The starting design is a 66-residue helical minibinder set against a HEAT repeat-containing protein from Marinilabiliaceae.

Target sequence, possibly one domain of the protein: MNGEVEYFYDMNEEELFQKIESCNSKQQALFLAGHIAKNKPLIELIFALMEDPKHKKAWKAAWVLDHIYQDNPNLINTYVNKMINLFMLSDNDSTRRILGKLLSFYDITEKVDGNFVNTCFDLLQHESVAVAVKVHAMQLLFNISQTYPELRAELKLIIEEQTNNNTIAFKARAKRLLRKL

Starting binder: MSSWLRRRYEEYARIYPAVRKELSPEDRAEYEEEAAEFEAKPDEGFTIAEVARLSALVVRFLERAQ

Computed backbone of the complex, before any changes:
Amino acid sequence: MNGEVEYFYDMNEEELFQKIESCNSKQQALFLAGHIAKNKPLIELIFALMEDPKHKKAWKAAWVLDHIYQDNPNLINTYVNKMINLFMLSDNDSTRRILGKLLSFYDITEKVDGNFVNTCFDLLQHESVAVAVKVHAMQLLFNISQTYPELRAELKLIIEEQTNNNTIAFKARAKRLLRKL
Amino acid sequence: MSSWLRRRYEEYARIYPAVRKELSPEDRAEYEEEAAEFEAKPDEGFTIAEVARLSALVVRFLERAQ
């Protein structure tokens, strides 16, 4: 299976899911991402897999997607709306972390609504949310605040409240964003 | 179940009676009109502009409490 490019061209959703779920290292994920990137129908199948309720814990699909983005962002640019919807519907911290990161590289302001902004503030303040998800929620709110400066005062207040009791990673992002607020 | 914006508004509403004394009649009327419109609106369906405007309103009146 390794090294056979044509084998990947005929893969169905369940076969792709099994391949993704068998990834246990970064090197395995990079290898799979490289083959998927050469076949646009497989990229679309990753999104179909993540959208399927039967695969609600398919965070490894988002992990493979992230590697495709890192290698060639142009292959992912047309899927921003799908990533927004998956971010909003996901209850998996790993999937939200990865999609939140990817979305932060795009100007999504005209593609989202007040529910998205409310969700990002919820994620930023909710005590059970992983710090990596909070970091990306903070960045998404900062990006949106470039168009909606009325959000900046509240965002600054919440970041300052959260910083004192948070990790070094949170504090580093907070410091950079507070300088620009 | 309630949105971030509604929970934020509820936090401010608890302290508003004390803040009210430090507001001009015009600011009291502005807050109370916005609060009534906000309370009548369902939790979903806010635009970004509405979330931004209401969040800024809350911060403005919190600053006047200090």

All structures and outcomes here are a model's predictions, plausible but untested by experiment.

The binder meets the target with its first and third helices. On helix 1, Trp4 lies against target Phe121, Glu154 and Ile158, while Arg7 and Arg8 form salt bridges with target Asp122 and Glu154, respectively. Phe46, in a loop, shares a backbone hydrogen bond with target Gly114. On helix 3, Ile48 occupies a largely hydrophobic patch, and Val51, Ala52, Ser55, Ala56 and Val59 extend the contact.

Each candidate is made from the incumbent, the best design so far. All edits are to the binder, and residues numbered above 100 belong to the target.

## Candidate 1: position 48

The edit is Ile48 to Val, where isoleucine touches target Val112, Asp113, Val117, Ile144 and Tyr148. The predicted effect on binding is favorable, and this candidate becomes the incumbent. Valine gives up Ile144 but keeps the other partners, and binder Ala49 now reaches Tyr148. A shorter branched side chain may let helix 3 settle closer.

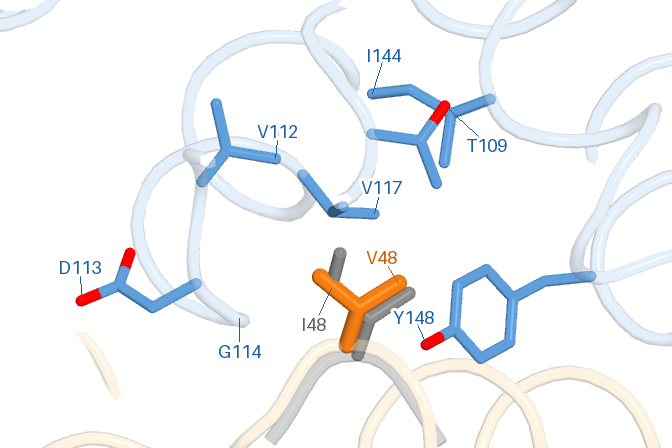
Ile48 to Val, with the old side chain gray, the new one orange, and target residues including Val112, Val117, Ile144 and Tyr148 blue. The close-ups each come from a single predicted structure, whose polar contacts are dashed; the text follows the consensus of the predictions, so the two can differ.

## Candidate 2: positions 12 and 49

Tyr12 to His and Ala49 to Ile change residues that touch target Glu154 and Tyr148, respectively. With both edits, predicted affinity falls sharply, and the incumbent stays. His12 has no lasting contact, while Ile49 keeps Tyr148. The binder repositions, adding contacts at Trp4 but losing those of Arg8 and Val51 with target Asn118 and of Ala52 with Tyr148. Either edit could be responsible.

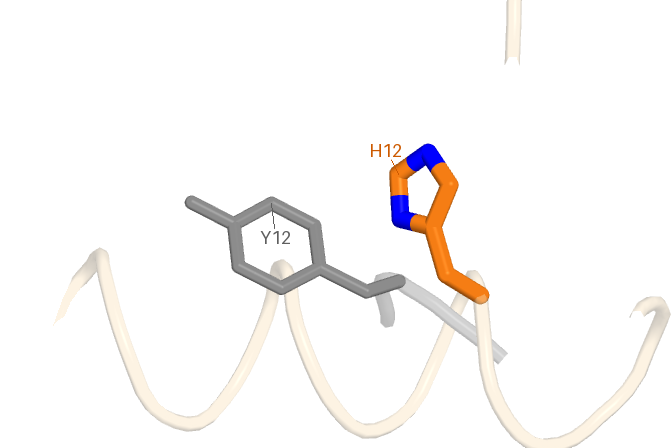
Tyr12 to His, with the old binder laid onto the new pose and no target residue near enough to draw.

## Candidate 3: position 52

Ala52 to Phe enlarges a residue lying against target Tyr148, Glu150 and Leu151. The modelled consequence is greatly weakened binding, and the edit is dropped. The model can no longer place the binder reliably, probably because a space suited to a methyl group cannot hold a ring.

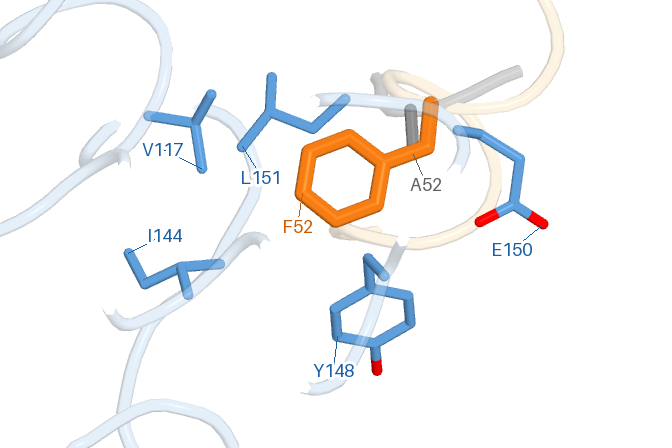
Ala52 to Phe beside target Tyr148, Glu150 and Leu151.

## Candidate 4: positions 1 and 8

The edits are Met1 to Val and Arg8 to Glu. Met1 has no regular partner, whereas Arg8 hydrogen-bonds to target Asn118, leans on Phe121 and pairs with Glu154. With these in place, the binder is expected to bind far worse, so neither is kept. No dependable binding arrangement emerges. The likely cause is a negative charge facing Glu154, though that edit is not tested alone.

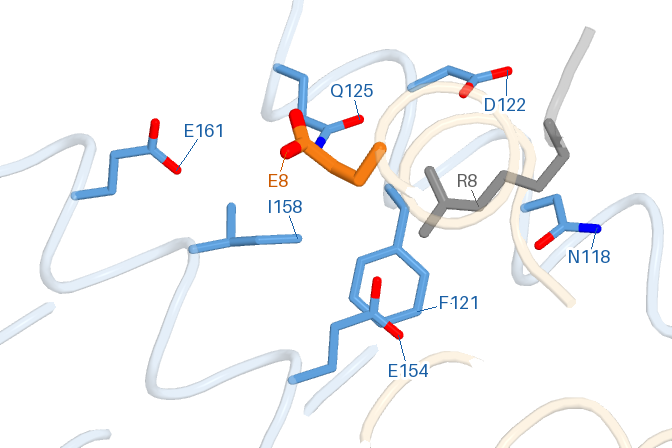
Arg8 to Glu, laid onto the earlier pose, with target Asn118, Phe121, Asp122 and Glu154.

## Candidate 5: positions 12 and 49

Tyr12 to Asn and Ala49 to Leu revisit the contacts with target Glu154 and Tyr148. Per the model, binding moves neither clearly up nor down, and the incumbent stands. Asn12 leaves the interface, Leu49 keeps Tyr148, and the binder moves much as in candidate 2, so the contacts do not explain the different outcomes. Leucine may suit the helix better than the beta-branched isoleucine, but position 12 differs too.

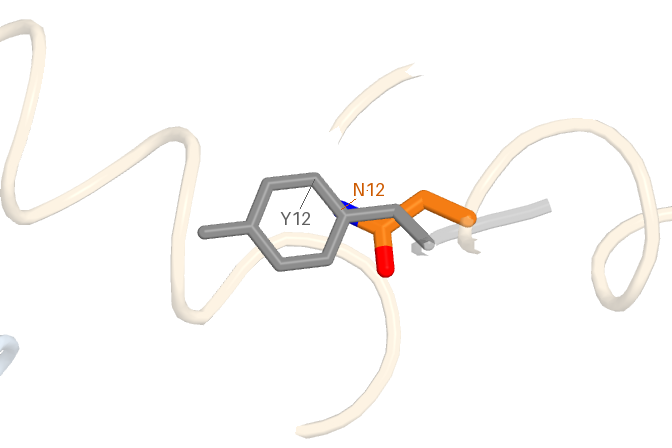
Tyr12 to Asn, with the old binder laid onto the new pose and no target residue within drawing range.

## Candidate 6: positions 48, 51 and 55

This candidate combines Val48 to Ala, Val51 to Leu and Ser55 to Asp. Val48 sits in the hydrophobic patch, Val51 touches target Gly114, Val117 and Asn118, and Ser55 hydrogen-bonds to Glu154. The computed effect on binding is strongly unfavorable, and the set is discarded. The binder's placement becomes uncertain. Any of the edits could contribute: alanine may underfill the patch, leucine may crowd Gly114, and aspartate may repel Glu154.

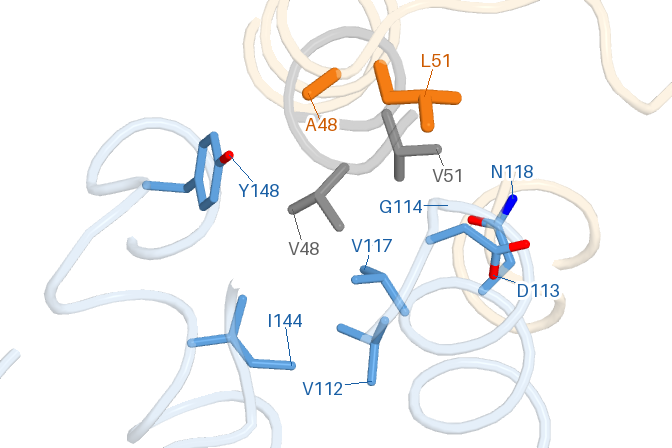
Val48 to Ala and Val51 to Leu, laid onto the earlier pose, with target Gly114, Val117, Asn118 and Tyr148.

## Candidate 7: position 15

Ile15 to Gln alters a residue that only grazes target Gln125. Predicted affinity stays about where it was, and Ile15 is retained. Glutamine contacts target Glu161 instead, suggesting a rim position where a polar side chain costs little and adds little.

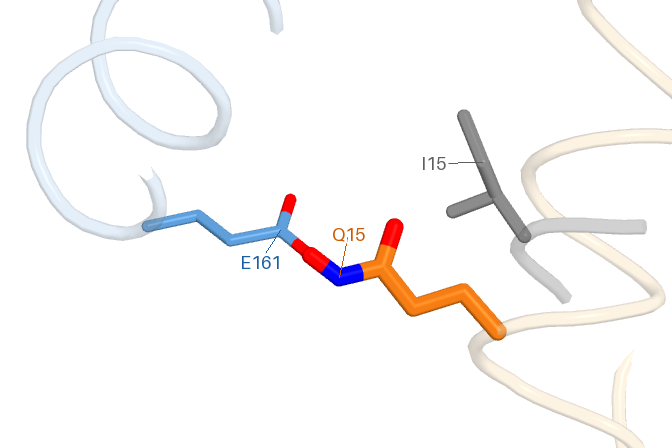
Ile15 to Gln near target Glu161, with the old binder laid onto the new pose.

## Candidate 8: position 48

Val48 to Phe puts a ring where valine meets target Val112, Asp113, Val117 and Tyr148. The predicted consequence is much weaker binding, so valine stays. The model finds no convincing way to seat the binder. Given that valine also outperforms isoleucine, the patch probably has little room to spare.

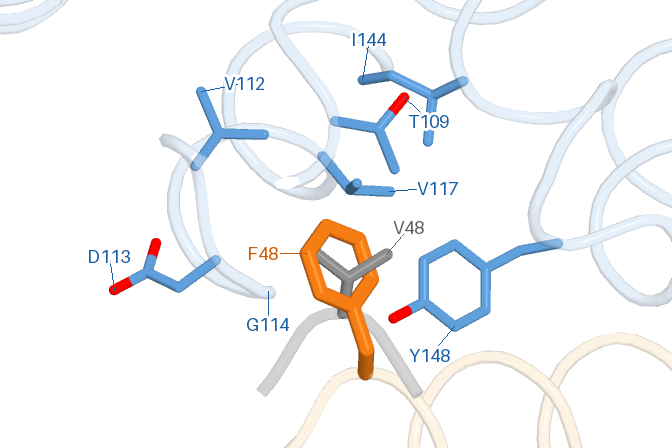
Val48 to Phe among target Val112, Val117, Ile144 and Tyr148.

## Candidate 9: position 16

Tyr16 to Glu replaces a ring resting on target Leu157. With this edit in place, the binder is expected to bind about as well, and the incumbent is unchanged. Glutamate only brushes Leu157, so the aromatic contact seems to contribute little.

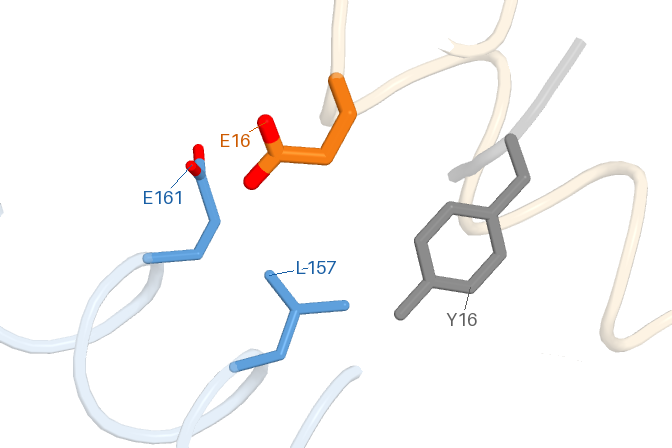
Tyr16 to Glu near target Leu157 and Glu161, with the old binder laid onto the new pose.

## Candidate 10: positions 8, 12 and 55

The edits are Arg8 to Lys, Tyr12 to Asn and Ser55 to Ala. Each old residue touches target Glu154, and Arg8 also reaches Asn118 and Phe121. Per the model, binding holds roughly level, and none is carried forward. Lys8 preserves the salt bridge, Asn12 disengages and Ala55 makes only glancing contact. As the binder resettles, Trp4 gains contacts while Val51 loses Asn118 and Val59 loses Glu154. The retained positive charge may be why the set is tolerated.

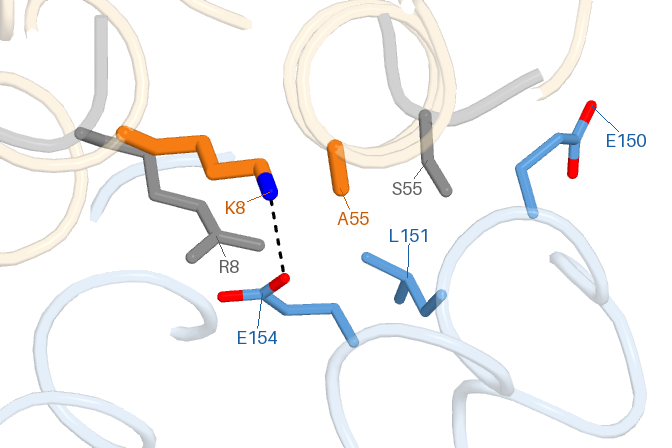
Arg8 to Lys and Ser55 to Ala near target Glu150, Leu151 and Glu154, with the old binder laid onto the new pose.

## Candidate 11: positions 12 and 51

Tyr12 to Asp changes a neighbor of target Glu154, and Val51 to Tyr changes the residue over Gly114, Val117 and Asn118. The predicted effect on binding is heavily unfavorable, and both are dropped. The complex has no well-defined geometry. Since candidates with Asn12 manage without the ring, crowding by Tyr51 or repulsion between Asp12 and Glu154 seems the likelier cause.

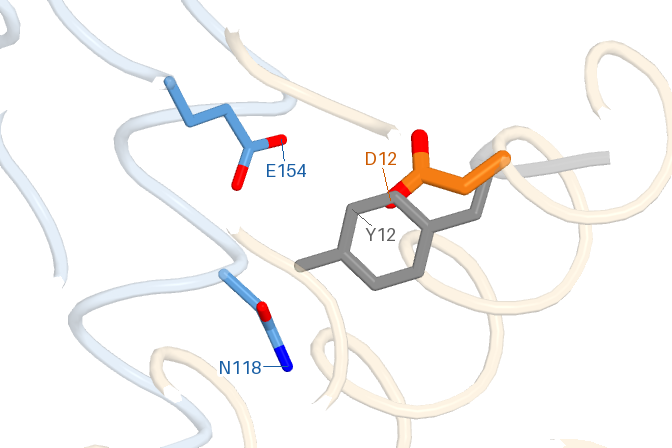
Tyr12 to Asp, laid onto the earlier pose, with target Asn118 and Glu154.

## Candidate 12: positions 7, 48 and 52

Here Arg7 to His joins Val48 to His and Ala52 to Val. Arg7 has no persistent partner in the incumbent, Val48 fills the hydrophobic patch, and Ala52 meets target Tyr148, Glu150 and Leu151. Computed affinity falls steeply, and the incumbent stays. The binder cannot be positioned with any certainty. Added bulk at 48 and 52 is the probable cause, consistent with the separate phenylalanine edits there.

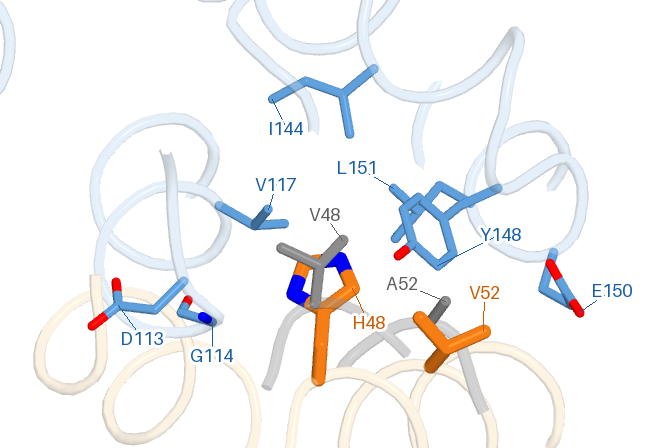
Val48 to His and Ala52 to Val, laid onto the earlier pose, with target Val117, Tyr148, Glu150 and Leu151.

## Candidate 13: positions 5 and 49

Leu5 to Ile changes a residue with no stable hold on the target, and Ala49 to Pro changes one touching target Tyr148. The modelled consequence is strengthened binding, and both edits enter the incumbent. Ile5 contacts target Asn118, including through a backbone hydrogen bond, and Pro49 keeps Tyr148. Trp4 gains Phe121, Glu154 and a hydrogen bond to Gln125, while Arg8 and Val51 release Asn118 and Ala52 releases Tyr148. Isoleucine may reseat helix 1, and proline may steady the beginning of helix 3, but their contributions cannot be separated.

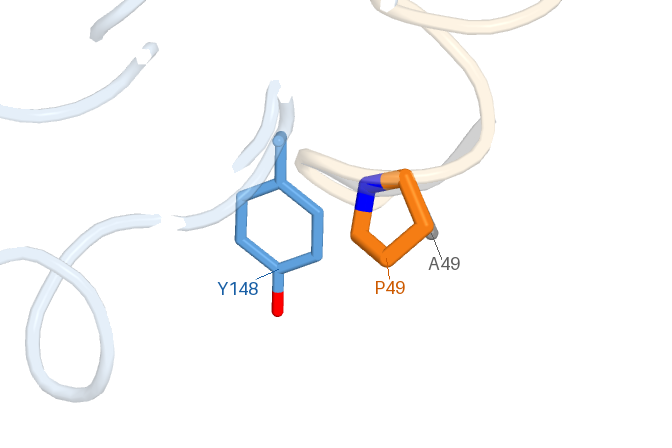
Ala49 to Pro beside target Tyr148.

## Candidate 14: positions 5, 12 and 55

The edits are Ile5 to Met, Tyr12 to Met and Ser55 to Ala. Ile5 holds target Asn118, Tyr12 now has no regular partner, and Ser55 touches Glu154. With these in place, the binder is expected to bind much worse, and none is kept. Met12 reaches target Glu154, Leu157 and Ile158, and Ala55 keeps Glu154. However, Met5 loses Asn118, and Trp4 loses Gln125 and Glu154. Because Ala55 is tolerated in candidate 10, a disturbance of helix 1 is the more plausible explanation.

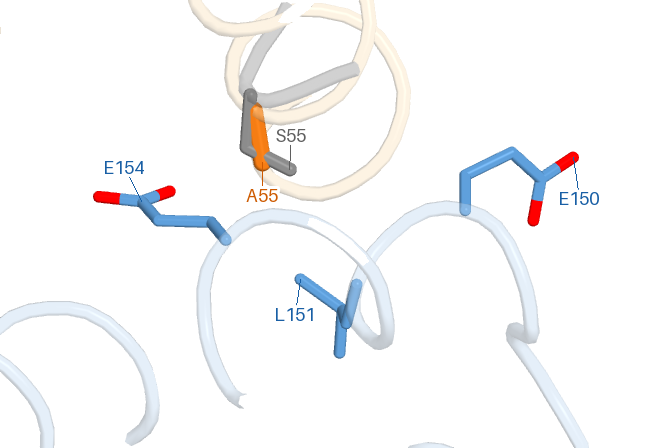
Ser55 to Ala with target Glu150, Leu151 and Glu154.

## Candidate 15: positions 1, 33 and 34

Met1 to Ser, Glu33 to Ala and Glu34 to Ser affect the N-terminus and helix 2, at positions that do not consistently touch the target. Per the model, binding moves upward, and this candidate becomes the incumbent. The new residues also stay off the interface. Val59 gains target Leu157, while packing is lost between Trp4 and Asp122, Ile5 and Asn118, and Ser55 and Glu154. These contacts do not explain the gain, although a less negative binder may suit this acidic site.

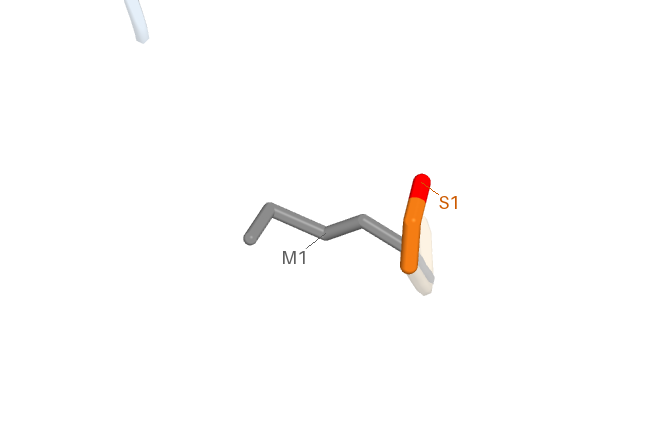
Met1 to Ser, with no target residue close enough to show.

## Candidate 16: positions 7 and 8

Arg7 to Lys and Arg8 to Tyr change the salt-bridge partners of target Asp122 and Glu154. The predicted effect on binding is strongly unfavorable, so both arginines stay. Lys7 does not engage, Tyr8 only skims Glu154, and Trp4 and Ile5 lose Asn118. New hydrogen bonds from Trp4 and Ser55 apparently cannot make up for these losses.

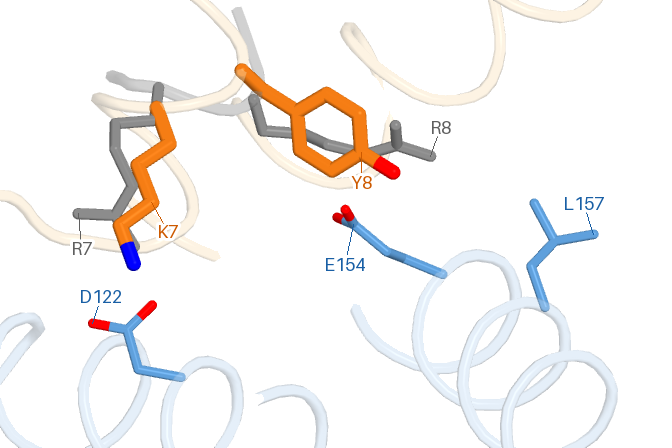
Arg7 to Lys and Arg8 to Tyr with target Asp122, Glu154 and Leu157.

## Candidate 17: positions 4, 5 and 8

The edits are Trp4 to Asn, Ile5 to Gln and Arg8 to His. Trp4 spans target Asn118, Phe121, Gln125, Glu154 and Ile158, Ile5 has a backbone hydrogen bond with Asn118, and Arg8 pairs with Glu154. Predicted affinity falls a long way, and the incumbent stands. Asn4 keeps only Asn118, Gln5 moves to target Asn115, and His8 hydrogen-bonds to Glu154 without a salt bridge. Losing the broad indole surface together with the charge pair is the likely reason.

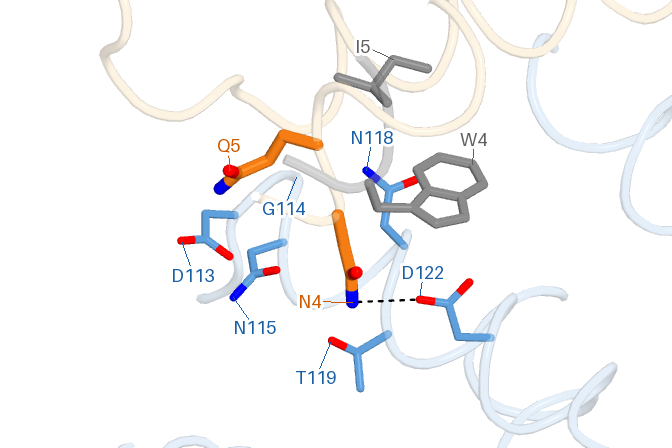
Trp4 to Asn and Ile5 to Gln near target Asn115, Asn118 and Asp122, with the old binder laid onto the new pose.

## The resulting design

The best design overall is candidate 15: SSSWIRRRYEEYARIYPAVRKELSPEDRAEYEASAAEFEAKPDEGFTVPEVARLSALVVRFLERAQ

It carries Met1 to Ser, Leu5 to Ile, Glu33 to Ala, Glu34 to Ser, Ile48 to Val and Ala49 to Pro. Its interface is modelled with confidence, and it is predicted to bind far better than the starting design.

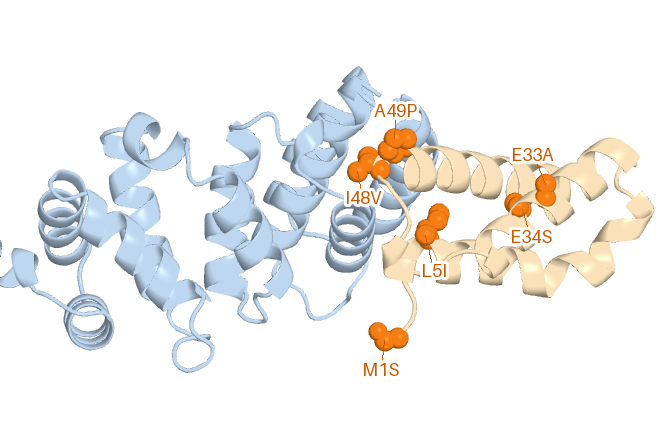
The whole final complex, with the target pale blue, the binder pale orange and the side chains that differ from the start as orange spheres.

## What this target wants

On helix 1, the predictions favor a large aromatic residue at position 4, against target Phe121 and Ile158, and a positive charge at 8, facing Glu154. Arginine serves there, and lysine is tolerated in one combination. Arg7 pairs with target Asp122, though not in every incumbent. These preferences rest on contacts and combined edits, as does the benefit of Ile5 with Pro49.

On helix 3, next to the backbone bond between Phe46 and target Gly114, the predictions favor compact hydrophobic residues: valine at 48 and 51, and alanine at 52. Single edits make the case clearest at 48 and 52. Ala56 and Val59 continue this face along target Glu150 to Leu157. Binder positions 15 and 16 accept the polar residues tried, and removing acids from helix 2 may help.

The predictions argue against bulky side chains at 48 and 52, and probably at 51. They also disfavor designs that strip helix 1 of its tryptophan or salt bridges, or that set an acidic side chain at 8, 12 or 55, close to target Glu154.